Scientist: A tryptophan sits in a strand at this site on our target, the B30.2/SPRY domain of RING finger and SPRY domain-containing protein 1 from Macaca fascicularis.

The target sequence is: LFLKEGRQLTYEKVNLSSIRAMLNSNDVSEYLKISPHGLEARCDASSFESVRCTFCVDAGVWYYEVTVVTSGVMQIGWATRDSKFLNHEGYGIGDDEYSCAYDGCRQLIWYNARSKPHIHPCWKEGDTVGFLLDLNEKQMIFFLNGNQLPPEKQVFSSTISGFFAAASFMSYQQCEFNFGAKPF

The starting minibinder, 69 residues long, is: QRPIWSLNQLVEEINFTDADGRKVLVRVYQLGDRVLLILQAGDRIYSVEAPASQADRVILDRVEAILAQ

How do they meet?

Colleague: All structures and outcomes here are computed predictions, untested by experiment. That tryptophan, target W62, touches binder I4, W5, L7, Y29 and L36. The binder's opening loop makes backbone hydrogen bonds with target V61, Y63 and F179, and its first strand pairs with the target from T10 to S17. Each trial is compared with the incumbent, the best design so far.

Scientist: What does I to L at position 38, in the binder's third strand, do?

Colleague: Predicted binding is essentially unchanged, so the starting design stays. Either side chain only grazes target D58, A59 and W62, which suggests that moving a branch while keeping the same hydrophobic bulk matters little here.

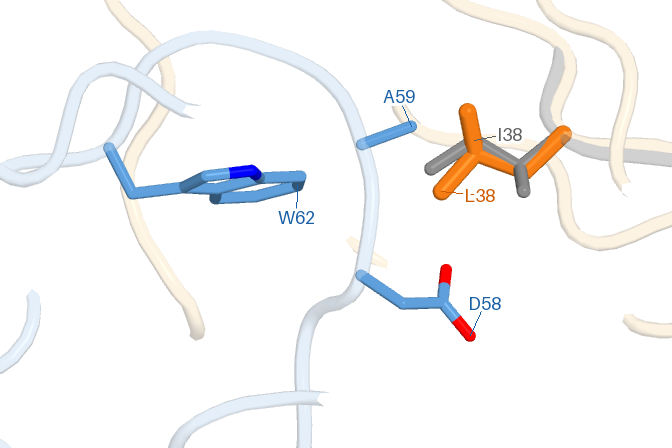
I to L at position 38, with the old side chain gray, the new one orange, and target D58, A59 and W62 blue. Here and below, any dashes link polar atoms that lie close in one sampled model; only those that persist from model to model count as bonds in the text.

Scientist: And P to E at position 3, in the opening loop?

Colleague: The modelled interface improves, and E3 is carried forward. Both residues merely brush target V61, so contacts don't explain the gain. Glutamate frees the backbone from proline's ring and adds negative charge, and either might contribute.

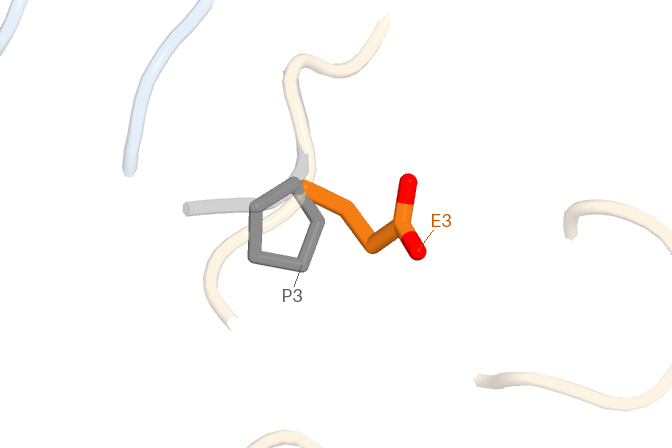
P to E at position 3, with no target residue near enough to draw.

Scientist: What about N to E at position 8, further along that loop?

Colleague: That is predicted to weaken binding. Binder N8 lies against target R20, F179 and G180 and hydrogen-bonds to the backbones of A21 and F179. The variant has no reliable placement, but glutamate is longer and lacks asparagine's side-chain hydrogen-bond donor, which may spoil the fit.

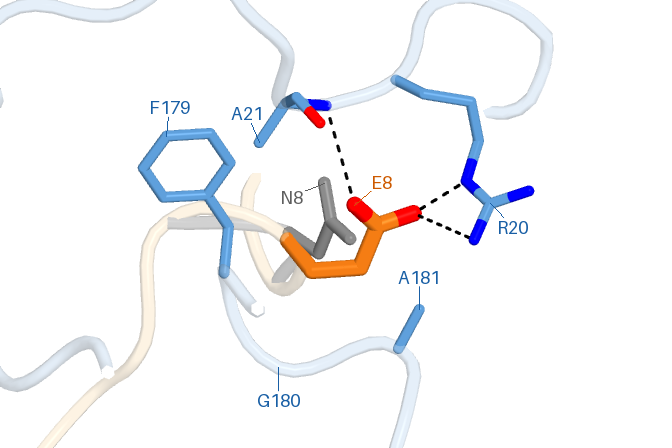
N to E at position 8, beside target R20, A21, F179 and G180.

Scientist: How does F to W at position 16, in the first strand, fare?

Colleague: It is disfavored by the calculation. Binder F16 rests on target L9 and Y11, a natural setting for a nonpolar ring. With tryptophan the binder's position becomes uncertain, perhaps because the larger ring fits that patch less well.

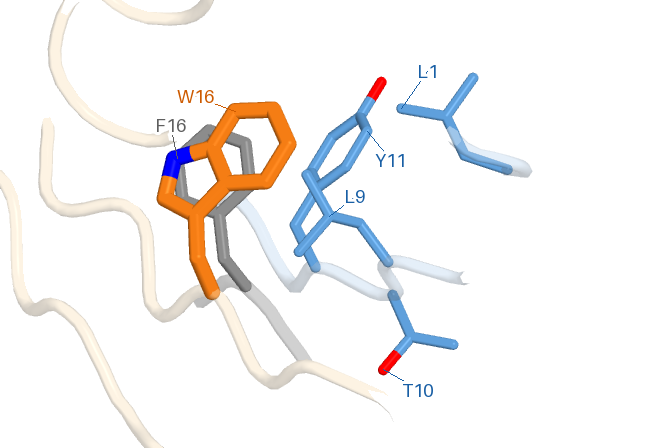
F to W at position 16, with target L9, T10 and Y11.

Scientist: Suppose E to Y at position 13, in the first strand, comes with I to Q at position 45, in the fourth.

Colleague: The modelled interface deteriorates, and neither swap is kept. Binder E13 pairs its backbone with target V14 and leans on L16, while binder I45 meets target D58. The variant's contacts are unresolved, and either the added ring or the more polar residue at 45 could be responsible.

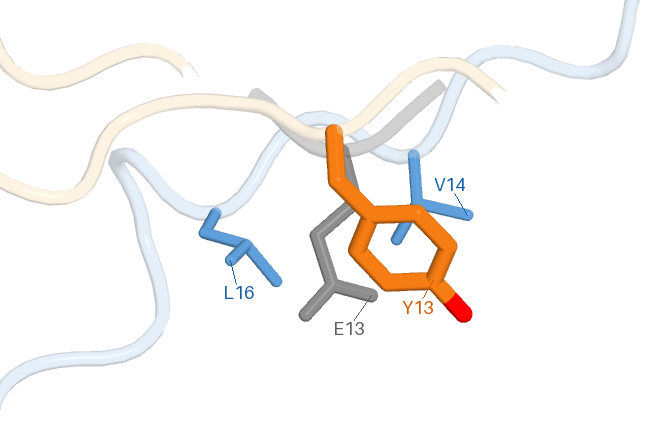
E to Y at position 13, next to target V14 and L16.

Scientist: What of L to F at position 7, in the loop, with E to Q at position 12, in the first strand?

Colleague: Together they are predicted to weaken binding greatly. Binder L7 nestles among target F55, W62 and F179, whereas the incumbent's E12 only skims target K13, V14 and L16. No dependable complex emerges. Crowding among those aromatic rings is plausible, though this trial doesn't isolate it.

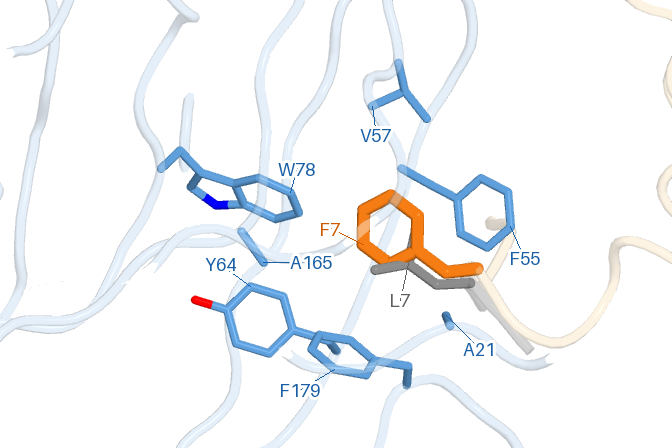
L to F at position 7, amid target F55, V57, W78 and F179.

Scientist: How about F to R at position 16?

Colleague: The calculation strongly disfavors it, so F16 stays. The ring's packing against target L9 and Y11 gives way to no trustworthy arrangement. A flexible, charged side chain probably suits this hydrophobic surface even less than an oversized ring does.

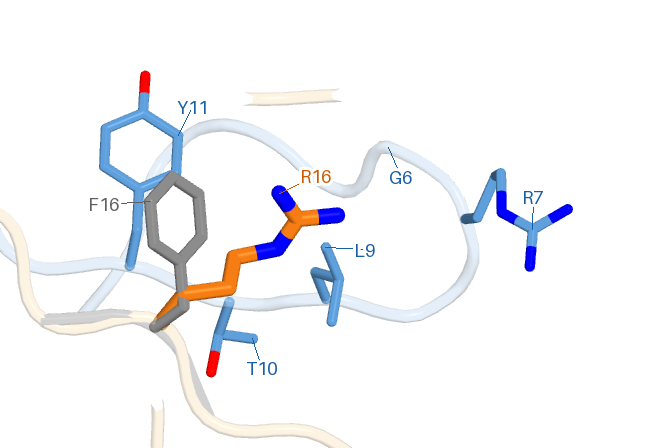
F to R at position 16, overlaid on the earlier design's pose, near target R7, L9 and Y11.

Scientist: And Q to D at position 9, in the loop?

Colleague: The modelled interface improves greatly, and D9 joins E3 in the incumbent. Neither residue holds a lasting contact with the target, and the one new proximity, binder E64 near target E5, pairs like charges. Contacts therefore don't explain it. Aspartate might steady the loop's shape, but that is conjecture.

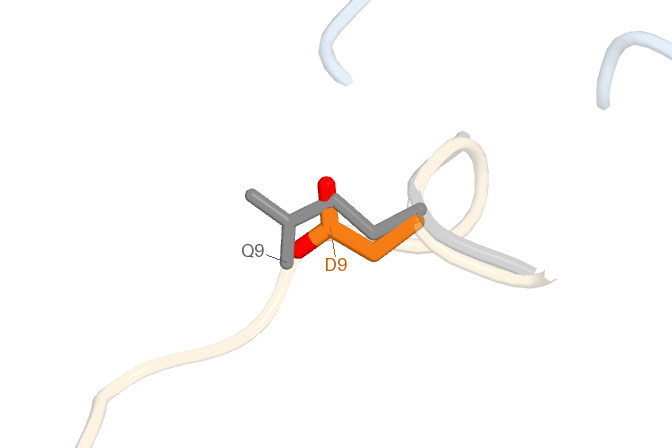
Q to D at position 9, with no target residue within drawing range.

Scientist: Back in the third strand, what does I to A at position 38 do?

Colleague: It is predicted to weaken binding sharply. In this incumbent, I38 sits against target A59, while alanine just grazes target D58. A salt bridge appears between binder D61 and target K4 without rescuing the design. Since leucine was tolerated earlier, hydrophobic bulk seems to be what matters.

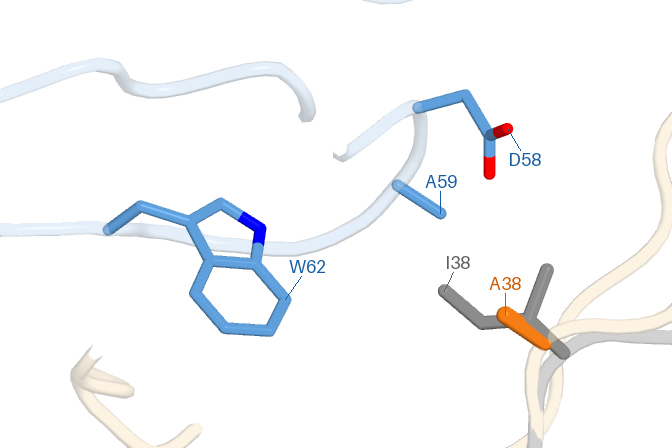
I to A at position 38, facing target D58, A59 and W62.

Scientist: What happens with S to F at position 47, in the fourth strand?

Colleague: The modelled interface deteriorates badly. Binder S47 has only a glancing contact with target A59, and the variant cannot be placed with confidence. Light contact needn't mean spare room, and a large ring may simply not fit there.

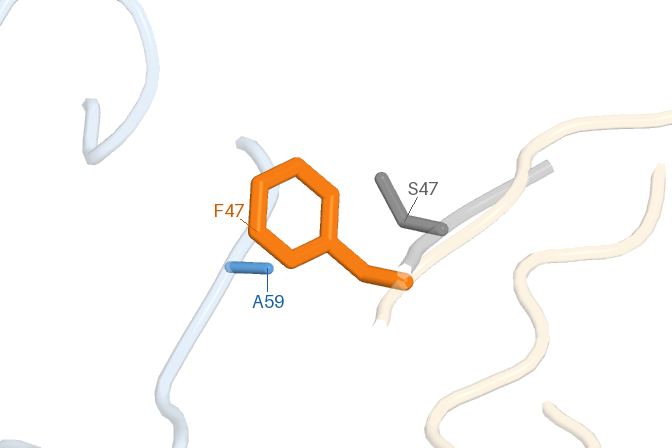
S to F at position 47, close to target A59.

Scientist: In the binder's helix, what about E to D at position 64 plus L to Q at position 67?

Colleague: The pair is favored by the calculation, and both enter the incumbent. Binder E64 lies against target L3 and K4, near the like-charged E5. The shorter D64 still touches K4, forms a salt bridge with it, and is no longer close to E5. Binder L67 brushes target R7 and L9, whereas Q67 makes no persistent contact. Elsewhere, binder T17 loses a hydrogen bond to target T10. Better charge pairing could explain the gain, but the swaps aren't separated.

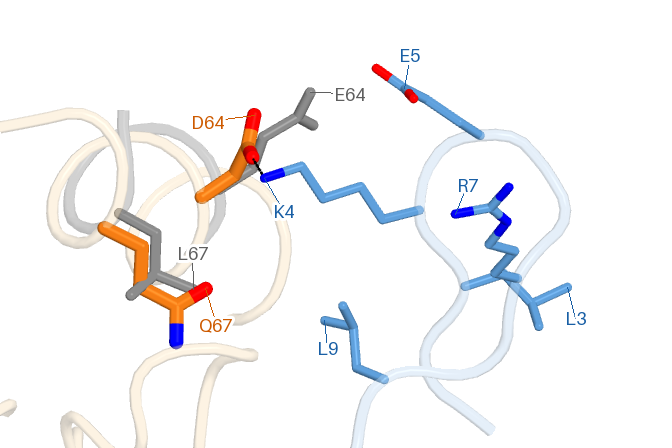
E to D at position 64 and L to Q at position 67, with target L3, K4, E5, R7 and L9.

Scientist: Take N to Q at position 15, in the first strand, with D to G at position 56, in the helix.

Colleague: Predicted binding weakens a great deal. Binder N15 pairs its backbone with target E12, and binder D56 rests on target F2. The variant's placement is unreliable. Glycine removes a side chain and may loosen the helix, while glutamine might disturb the strand's fit, so the cause stays open.

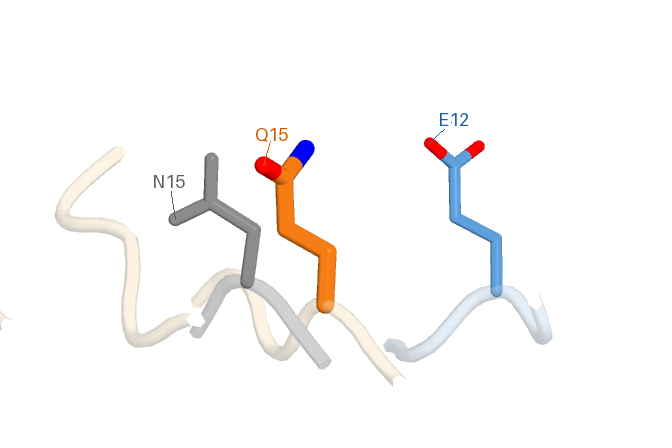
N to Q at position 15, alongside target E12.

Scientist: What does I to E at position 4, in the loop, give?

Colleague: It is heavily disfavored by the calculation. Binder I4 touches target V61, and glutamate reaches Y63 and L132 as well. Binder R2 and L7 gain contacts with target F184 and A21 respectively, and binder T17 regains its hydrogen bond. These additions don't explain the result, but burying a charge among largely nonpolar groups may cost more than they repay.

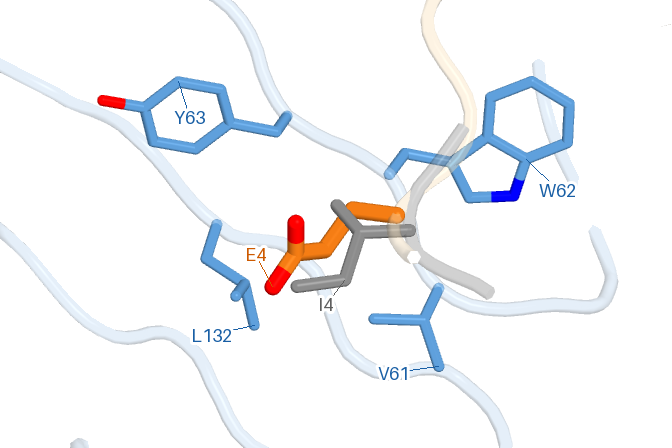
I to E at position 4, with target V61, W62, Y63 and L132.

Scientist: And L to Y at position 7 together with D to E at position 56?

Colleague: The modelled interface deteriorates severely. Binder L7's contacts with target F55, W62 and F179, and binder D56's with target F2, have no reliable counterparts in the variant. Both trials with a ring at position 7 fare poorly, hinting at limited space, although each includes another swap.

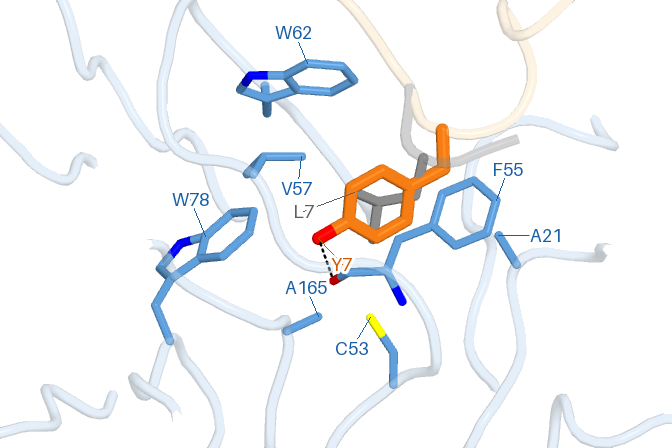
L to Y at position 7, among target F55, V57, W62 and W78.

Scientist: How about W to V at position 5, in the loop, with L to V at position 36, in the third strand?

Colleague: That combination is predicted to weaken binding substantially. Both original residues press against target W62, and binder W5 also makes backbone hydrogen bonds with target V61 and Y63. The variant finds no convincing position. Shrinking both side chains may leave the target's tryptophan poorly covered.

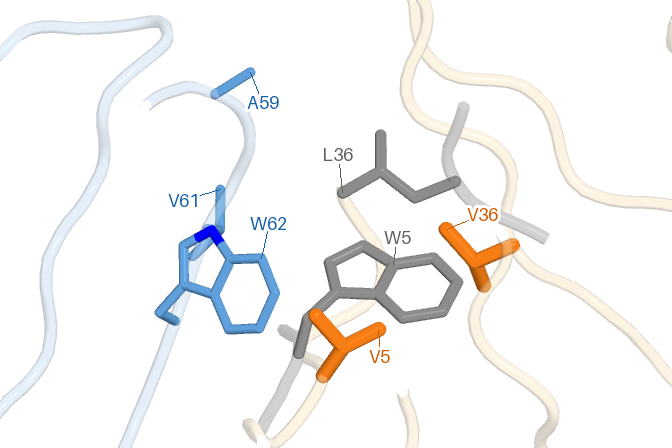
W to V at position 5 and L to V at position 36, near target A59, V61 and W62.

Scientist: What does the calculation make of F to H at position 16?

Colleague: It strongly disfavors the swap. The incumbent's F16 contacts target F2, L9 and Y11, while histidine leaves the complex uncertain. Histidine is aromatic but smaller and more polar. Taken with tryptophan and arginine, it suggests that this patch selects for both size and hydrophobicity.

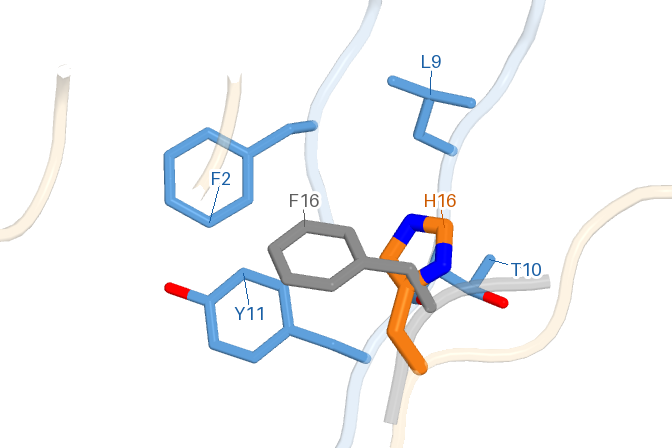
F to H at position 16, beside target F2, L9, T10 and Y11.

Scientist: On the same strand, what about I to D at position 14?

Colleague: Binding is predicted to become much weaker. Binder I14 lies against target F2, Y11 and K13, on the same face of the strand as binder F16. The variant yields no credible arrangement, probably because a short, charged side chain cannot replace that packing, even with a lysine nearby.

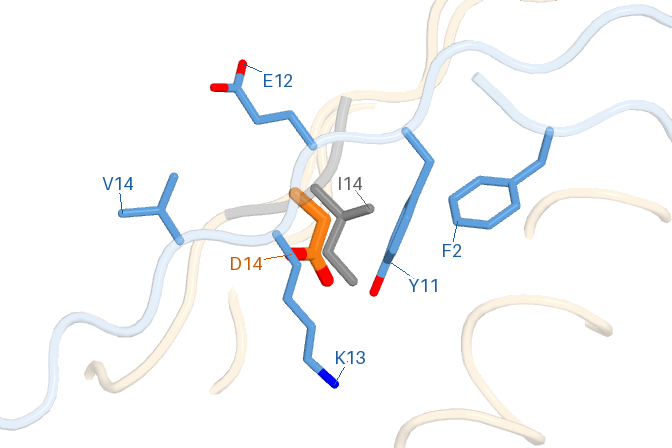
I to D at position 14, with target F2, Y11 and K13.

Scientist: And W to Y at position 5 with R to V at position 27, in the second strand?

Colleague: The modelled interface deteriorates markedly, so the incumbent stands. Binder W5 covers target W62 while pairing with the neighbouring backbone, and binder R27 scarcely reaches target C56. The new contacts can't be determined. Tyrosine may be an inadequate substitute for the broad indole ring, but losing the arginine could also matter.

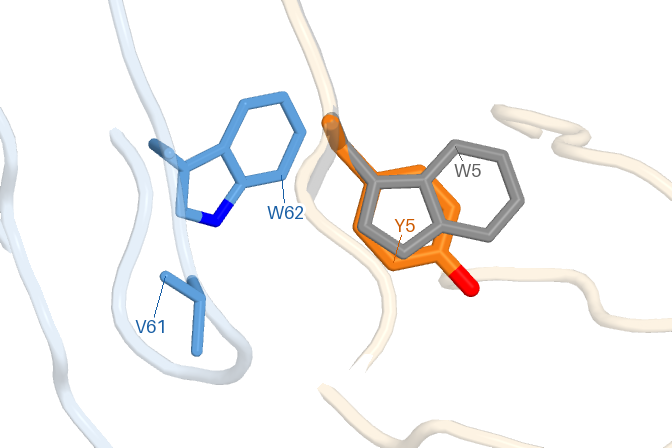
W to Y at position 5, next to target V61 and W62.

Scientist: Which design comes out best overall?

Colleague: The one carrying P to E at position 3, Q to D at position 9, E to D at position 64 and L to Q at position 67. The calculation strongly favors it over the start, and its interface is predicted with confidence.

Its sequence is: QREIWSLNDLVEEINFTDADGRKVLVRVYQLGDRVLLILQAGDRIYSVEAPASQADRVILDRVDAIQAQ

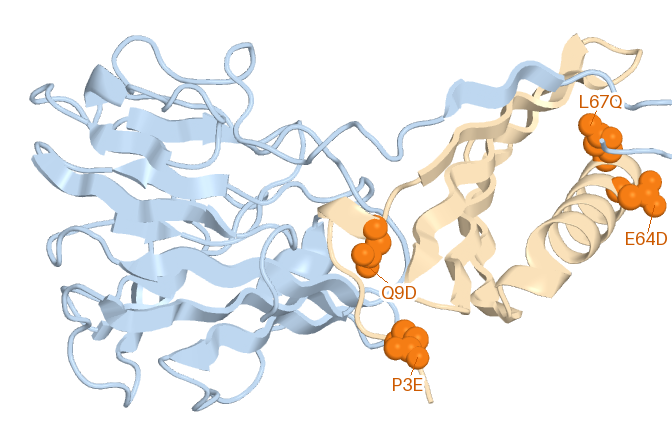
The whole final complex, with the target pale blue, the binder pale orange, and side chains that differ from the start as orange spheres.

Scientist: So what does this target want from a binder?

Colleague: The predictions favor a loop and strand that hydrogen-bond to the target's backbone, supported by closely fitted side chains. In the binder's loop, that means nonpolar I4 against target V61 and the short amide of N8 beside target A21 and F179. Binder W5 offers a broad ring to target W62, and binder L7 an aliphatic group to the aromatic cluster, though both are only varied alongside other swaps.

Along the binder's strand, hydrophobic I14 and F16 are favored over target F2 and Y11. Binder Y29 and L36 help cover target W62, and position 38 appears to need aliphatic bulk. The predictions also favor acidic residues at binder positions 3 and 9, which make little or no contact, and D64 facing target K4, in company with Q67.

They disfavor charge at binder positions 4, 14 and 16, a larger or more polar ring at 16, glutamate at 8, alanine at 38, and a bulky ring at 47 or, less certainly, at 7.